Mutating a minibinder against an Eisenibacter elegans globin

The target is a globin domain-containing protein from Eisenibacter elegans: MDNTILNADEKELIKNSWATLVAKSQQIGLHFYTQLFEQHPEFQPLFKDNTQEQARKLSYIITLVVTKLDKLEHIGEEVKYLGKRHINYQVRPEYFDPFLALLLQSIKEVYPEYWSDELNNAWSKVLHNVGEAMKKVLAGA

The starting minibinder has 69 residues: MSLSELEYLLEILEKIYGGKILARIVASRMEDMSEEEWEEFEKIDPDDLEGFEEAFDRYFDRQIGKYPI

Structure prediction before any mutation:
């Protein structure tokens, strides 16, 4: 029931891992969008930019989320604010779960030496909160 | 941007985010910033940490734009 709140150890795991992963963020994004469009060709019309530009934007989104972990007790509210500014309302809520599961896999594959159950749980919690907040943005539209 | 400009940003980012980890992460997203974009930061009083944080958030919002998912 506390899926919206990261503890201090989880926040530190996210910050430390992203500090390493951000240098590989273009690789993460290219892998992710290539796989996304292979597995879900119906998502491709939602994206107007080429895959390299989408990967670049993704790195800024993840970084912005990471910078907000310490400032708010409710990461979901920051993510809803982000979503209202950026989301395409043609997206259906059921797209988020497969989208975020694939993103987690893409992050994990770039950082295999350091991946632990604790890191997996921390990133899963962040991405779950992002997905639930985005679903709420779509529902209130 | 120059090495000295990057060093200046890192010092400010460390104050805003309370450590080198987040400062380095944020700075890594700003390395290719244009001179015009840099001028926005040059105008901010170095002691105005809230103003810098708002400018960093605006910069990130511009880089993100509209995002489908």
């Amino acid at each position: 029931m506390d899926n919206t709140i990261l503890n201090a150890d989880e926040k530190e795991l996210i910050k430390n891992s992203w500090a390493t992963l951000v240098a590989k963020s273009q690789q993460i994004g290219l892998h992710f969008y290539t796989q996304l469009f292979e597995q879900h060709p119906e998502f491709q019309p939602l994206f107007k930019d080429n895959t390299q530009e989408q990967a670049r934007k993704l790195s800024y989104i993840i970084t912005l989320v990471v910078t907000k972990l310490d400032k708010l007790e409710h990461i979901g509210e920051e993510v809803k604010y982000l979503g209202k500014r950026h989301i395409n309302y043609q997206v259906r809520p059921e797209y988020f779960d497969p989208f975020l599961a694939l993103l987690l896999q893409s992050i994990k594959e770039v950082y295999p030496e350091y991946w632990s159950d604790e890191l997996n749980n921390a990133w899963s919690k962040v991405l779950h909160n992002v997905g639930e907040a985005m679903k709420k943005v779509l529902a209130g539209a | 941007m120059s090495l000295s400009e990057l060093e200046y940003l890192l010092e400010i980012l460390e104050k805003i985010y309370g450590g080198k980890i987040l400062a380095r992460i944020v700075a890594s997203r700003m390395e290719d910033m244009s001179e015009e974009e840099w001028e926005e930061f040059e105008k901010i009083d170095p002691d105005d940490l809230e103003g810098f944080e708002e400018a960093f958030d605006r910069y990130f919002d511009r880089q993100i734009g509209k995002y489908p998912i």

Binder helix 2 lies along target K15, W18, A19 and V22, and meets helix 4 over target Y60 and T63. Helix 4 also faces target L64, K68, K71 and R85, while the binder's tail reaches toward target F47, V91 and F99. All structures and effects here are computed, and none is confirmed by experiment. Mutations are always in the binder, and each round is compared with the template, the best design so far.

Round 1 tries I21K, S28P and R29K. I21 rests on target K15, S28 grazes target V22, and R29 lies across target V22, Y60 and T63, hydrogen bonding to target S25 and S59. Predicted binding is reduced. K21 shifts to target N16, and K29 loses target V22, S25 and T63. That smaller footprint may matter, as may a proline inside a helix.

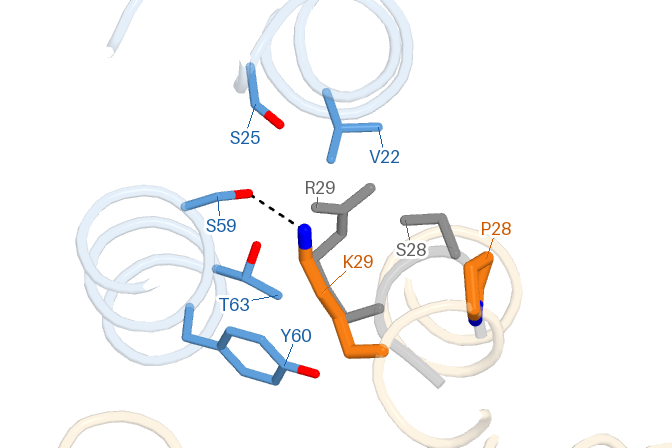
R29K and S28P near target S59, Y60 and T63, with old side chains gray, new ones orange and target residues blue. The close-ups each come from a single predicted structure, whose polar contacts are dashed; the discussion ignores those that don't recur across predictions.

Round 2 combines I21A, R29A and K66Q, replacing the contact with target K15, the arginine over target Y60, and a hydrogen bond to the backbone of target R85. The variant ranks far lower. A29 keeps only target Y60, and the other two hardly reach the target, so lost surface is a likely cause.

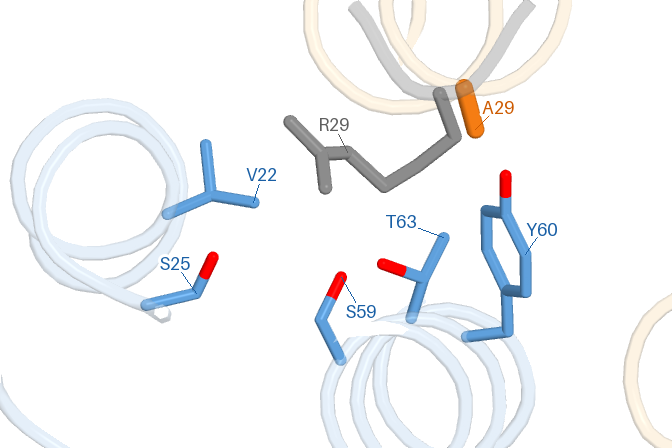
R29A beside target V22, S59, Y60 and T63.

Round 3 makes R24M, R29H and D57R. R24 has no stable partner, R29 covers the patch around target Y60, and D57 pairs with target K68. The predicted effect is strongly negative, and the binder cannot be placed reliably. Arginine facing target K68 could be repulsive, but there are no trustworthy contacts to check.

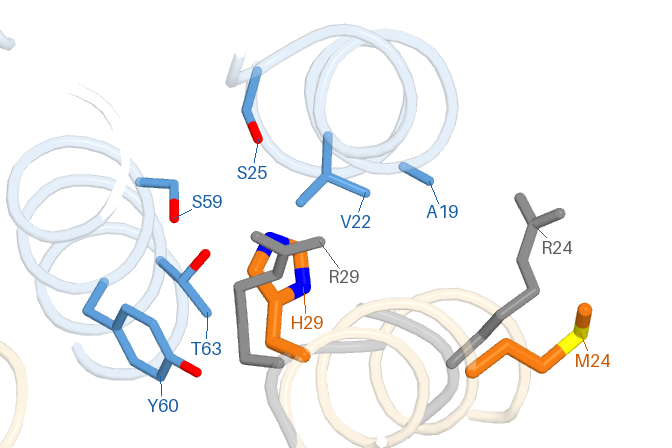
R29H and R24M laid onto the earlier pose, near target A19, V22 and Y60.

Round 4 brings I25D, G65Q and I69V. I25 sits against target W18, A19 and T63, the G65 backbone bonds to target H86, and I69 touches target F47, V91 and F99. This design ranks much lower, again with an uncertain pose. Putting a charge on the nonpolar patch at target W18 is one plausible cost.

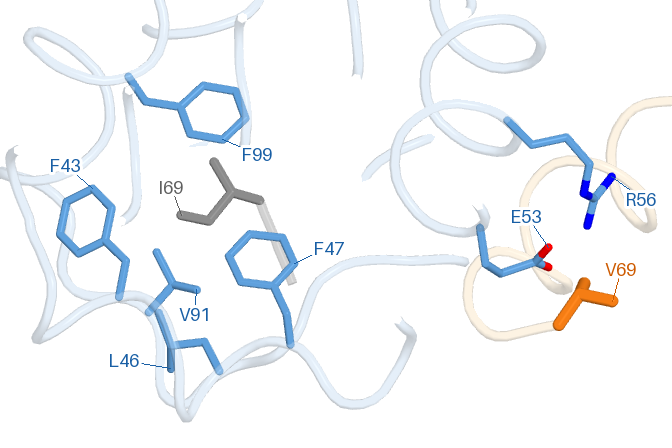
I69V laid onto the earlier pose, near target F43, L46, F47 and V91.

Round 5 tests R29L, E53W and F60M. R29 spans target V22 to T63, E53 forms a salt bridge with target K71, and F60 covers target Y60, T63 and L64. Predicted binding is sharply reduced. L29 and M60 keep the same packing partners, while W53 merely leans on target K71. Losing that salt bridge and the arginine's side-chain hydrogen bonds may contribute.

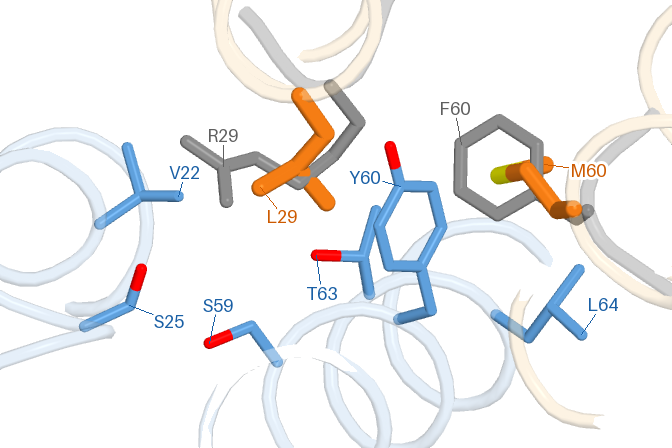
R29L and F60M with target V22, Y60, T63 and L64.

Round 6 introduces I21T, R29M and K66D, where the old residues touch target K15, the Y60 patch and the R85 backbone, respectively. The variant is predicted to bind more tightly and becomes the template. T21 keeps target K15, M29 keeps the arginine's packing, and D66 forms a salt bridge with target K57 despite nearby target D49. Flexible, unbranched methionine may suit this patch, but leucine reached the same partners, and the gain could come from the other mutations.

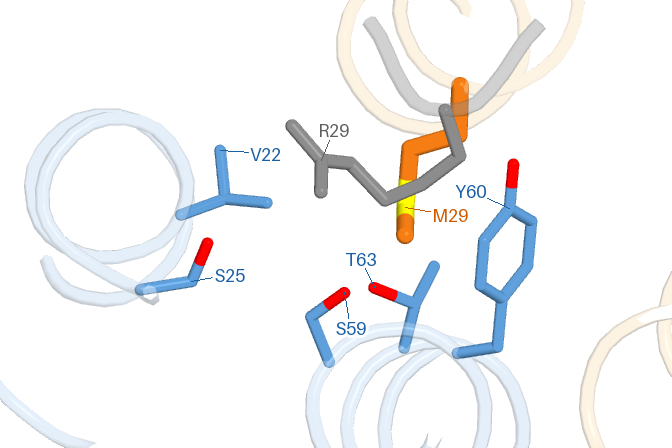
R29M against target V22, S59, Y60 and T63.

Round 7 applies L22Y, E53Q and Y67M. L22 touches target K15, E53 now pairs with target K68 and K71, and Y67 bonds to target Y33 amid target F47, K57, L58, I61 and F99. The predicted effect is large and negative. Y22 adds target V66 and T67, but Q53 loses its salt bridges and M67 loses its aromatic neighbors, which probably outweighs that addition.

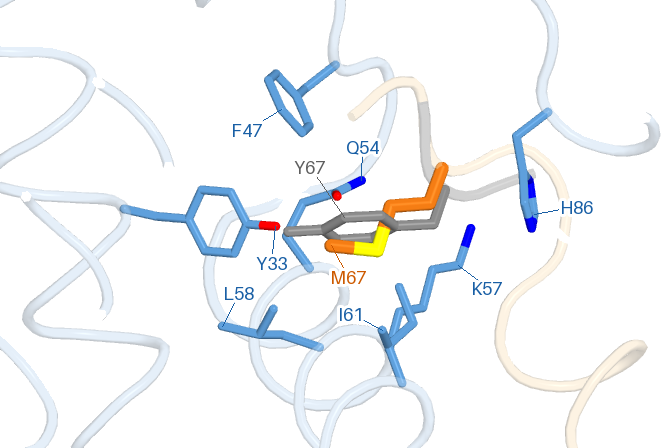
Y67M among target Y33, F47, K57, L58 and I61.

Round 8 consists of Y17W, I64E and P68W. Y17 rests on target T67, I64 on target Y60, I61 and H86, and P68 on target L46, F47 and N88. The result ranks far lower. W17 keeps its partner, E64 gives up target Y60 and H86 while pairing with target R85, and W68 moves in among target L58, L82, F99 and V130. The tail seems rearranged, and its new contacts apparently do not compensate.

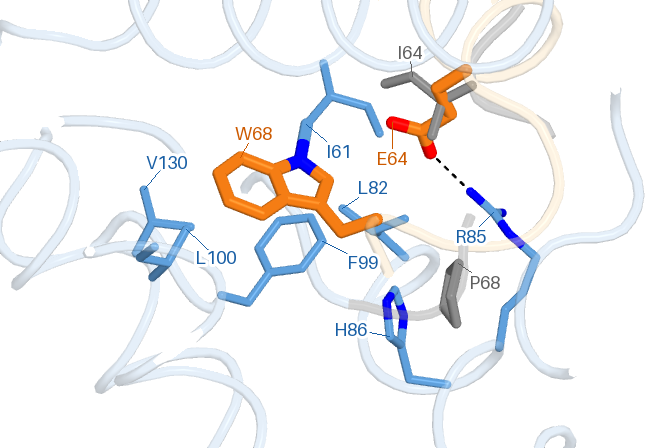
P68W and I64E near target I61, L82, R85 and F99, with the old binder laid onto the new pose.

Round 9 uses E53D, F60R and I64M. E53 holds target K68 and K71, while F60 and I64 share target Y60. Predicted binding falls steeply. D53 has no lasting contact, R60 touches only target L64, and M64 trades target H86 for L82. Aspartate may be too short to reach the lysines, and arginine a poor substitute for the ring.

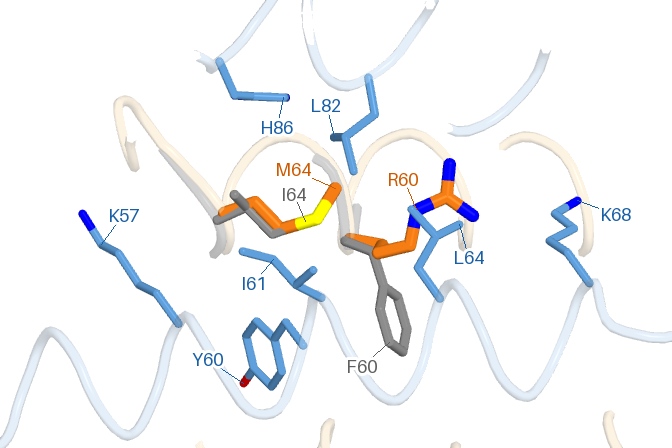
I64M and F60R around target Y60, I61, L64 and L82.

Round 10 tries I25V, Q63T and I64K. I25 contacts target W18 and A19, Q63 hydrogen bonds to target R56, and I64 lies on target Y60 and I61. The design ranks much lower and has no dependable pose. Lysine on that nonpolar surface is a suspect, though its role cannot be separated from the others.

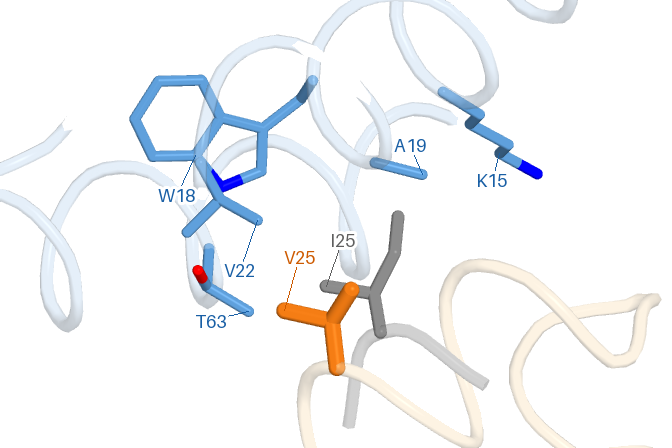
I25V near target W18, A19 and V22.

Round 11 makes Q63R, D66E and P68V. Q63 bonds to target R56, D66 pairs with target K57, and P68 sits against target L46 and F47. The variant is predicted to bind more weakly. R63 puts a like charge beside target R56, E66 loses the salt bridge, and V68 shifts to target K57 and L58 as binder Y67 leaves target Y33. Both repulsion and a displaced tail could be involved.

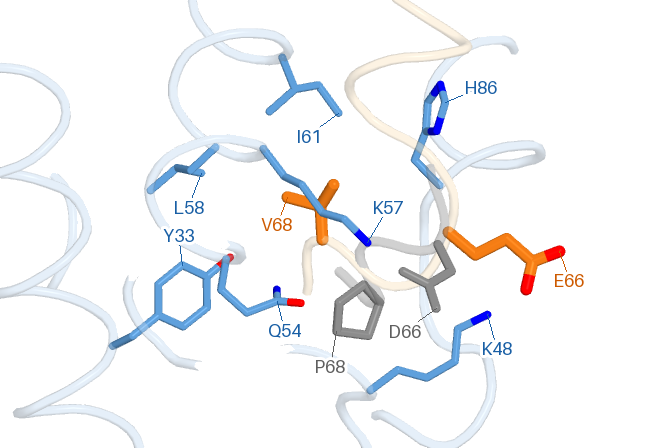
P68V and D66E near target Y33, Q54, K57 and L58.

Round 12 combines M29I, I64A and G65D. M29 covers target V22, S59, Y60 and T63, I64 touches target Y60, I61 and H86, and G65 bonds to target H86. The predicted effect is heavily negative. I29 loses target S59, A64 loses target Y60 and H86, and D65 makes only glancing contact. Binder F60 also leaves target Y60, suggesting a loosened center.

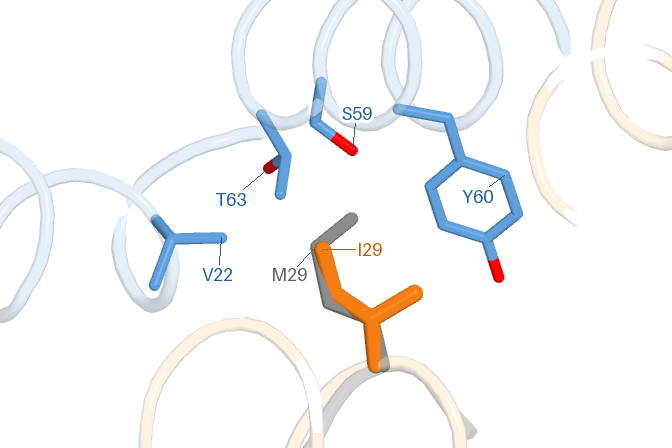
M29I beside target V22, S59, Y60 and T63.

Round 13 tests L22I, D57S and F60T. L22 meets target K15, D57 pairs with target K68, and F60 lies on target Y60 and T63. Predicted binding is greatly reduced. I22 keeps its partner, but S57 loses contact, T60 keeps only target Y60, and binder E53 lets go of target K71. The shortened helix 4 side chains are the likelier cause.

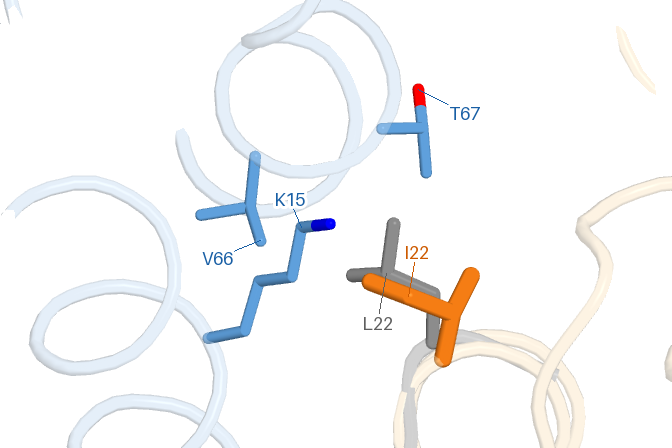
L22I near target K15, V66 and T67.

Round 14 brings M33I, D61L and I69F. M33 has no regular partner, D61 pairs with target R85 and bonds to target H86, and I69 sits among target F47, V91, F96 and F99. Predicted binding is improved, and this becomes the template. I33 stays off the interface, L61 settles against target L64, V79, L82 and G83, and F69 adds target F43 and Y95, plus a backbone bond to target R85. Extra nonpolar burial at these two sites probably repays the lost salt bridge, though their shares are unknown.

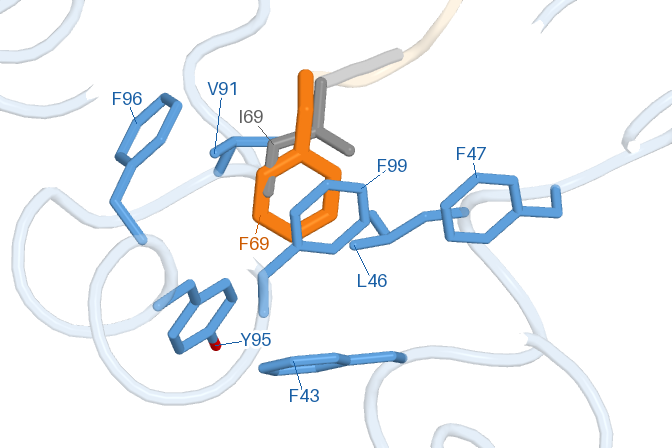
I69F among target F43, F47, V91, Y95, F96 and F99.

Round 15 applies E39A, E54A and Y67F. E39 is off the interface, E54 touches target L82, and Y67 bonds to target Y33. Predicted binding is essentially unchanged, so the template stays. Neither alanine holds a contact, and F67 loses target Y33 and K57 but keeps target F47, I61 and F99. The ring therefore seems to matter more than its hydroxyl.

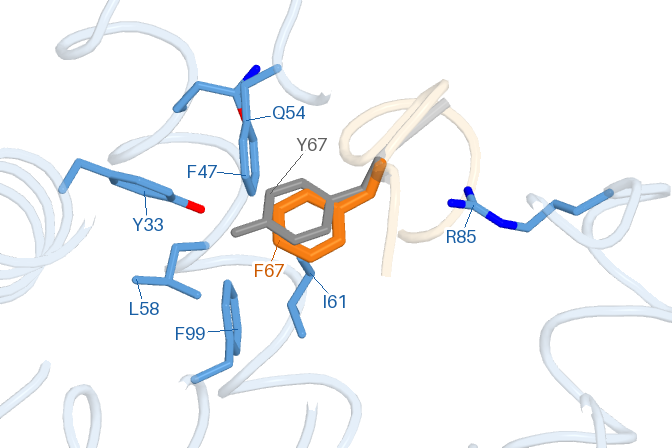
Y67F with target Y33, F47, I61 and F99.

Round 16 makes Y17F, T21P and L61D. Y17 touches target T67, T21 target K15, and L61 the patch around target V79 and L82. The variant ranks lower. F17 keeps its contact, P21 loses its own, and D61 returns to target R85. This fits a preference for leucine at binder position 61, although the proline could also be responsible.

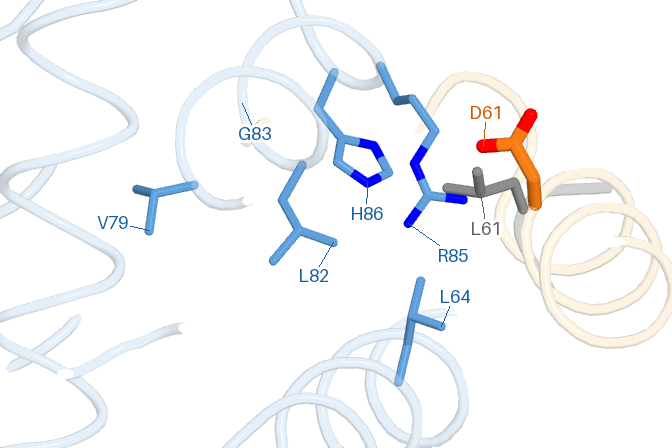
L61D near target L64, V79, L82 and R85.

Round 17 tries M29I, F60M and P68W. M29 and F60 share target Y60 and T63, and P68 lies against target L46 and F47. The predicted effect is negative. I29 and M60 keep their partners, but W68 moves to target I61, L82 and M134, while binder E54 and D57 lose target L82. As in round 8, tryptophan may be displacing the tail.

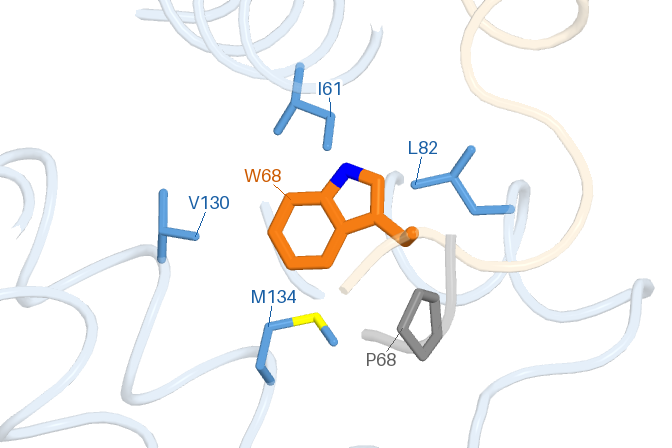
P68W near target I61, L82, V130 and M134, with the old binder laid onto the new pose.

The best design comes from round 14 and carries I21T, R29M, M33I, D61L, K66D and I69F. It ranks far higher than the start, with a confidently predicted interface: MSLSELEYLLEILEKIYGGKTLARIVASMMEDISEEEWEEFEKIDPDDLEGFEEAFDRYFLRQIGDYPF

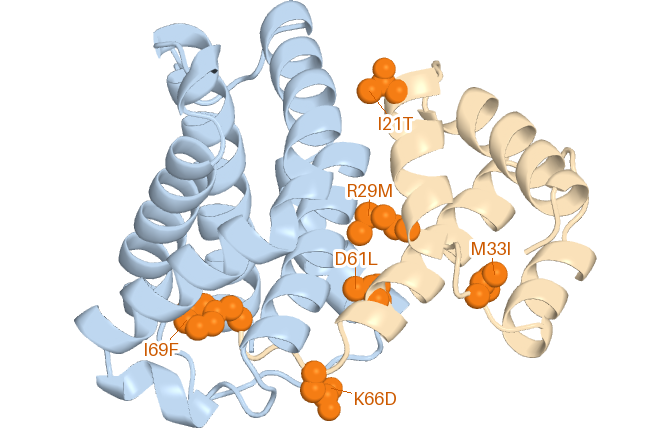
The final complex, with the target pale blue, the binder pale orange and the side chains changed from the start as orange spheres.

For this target, the predictions favor a nonpolar core on the binder: M29, F60 and I64 around target Y60, I25 against target W18 and A19, and L61 against target V79 and L82. In the tail they favor a ring at position 67, either tyrosine or phenylalanine, then P68, then F69 among the target's aromatics. At the edge they favor acidic E53 and D57 facing target K68 and K71. They disfavor designs that put charges or small side chains in the core, bulk at binder position 68, prolines in helix 2, or arginine opposite target R56 or K68. Since mutations always come in groups, each single-position preference is an inference.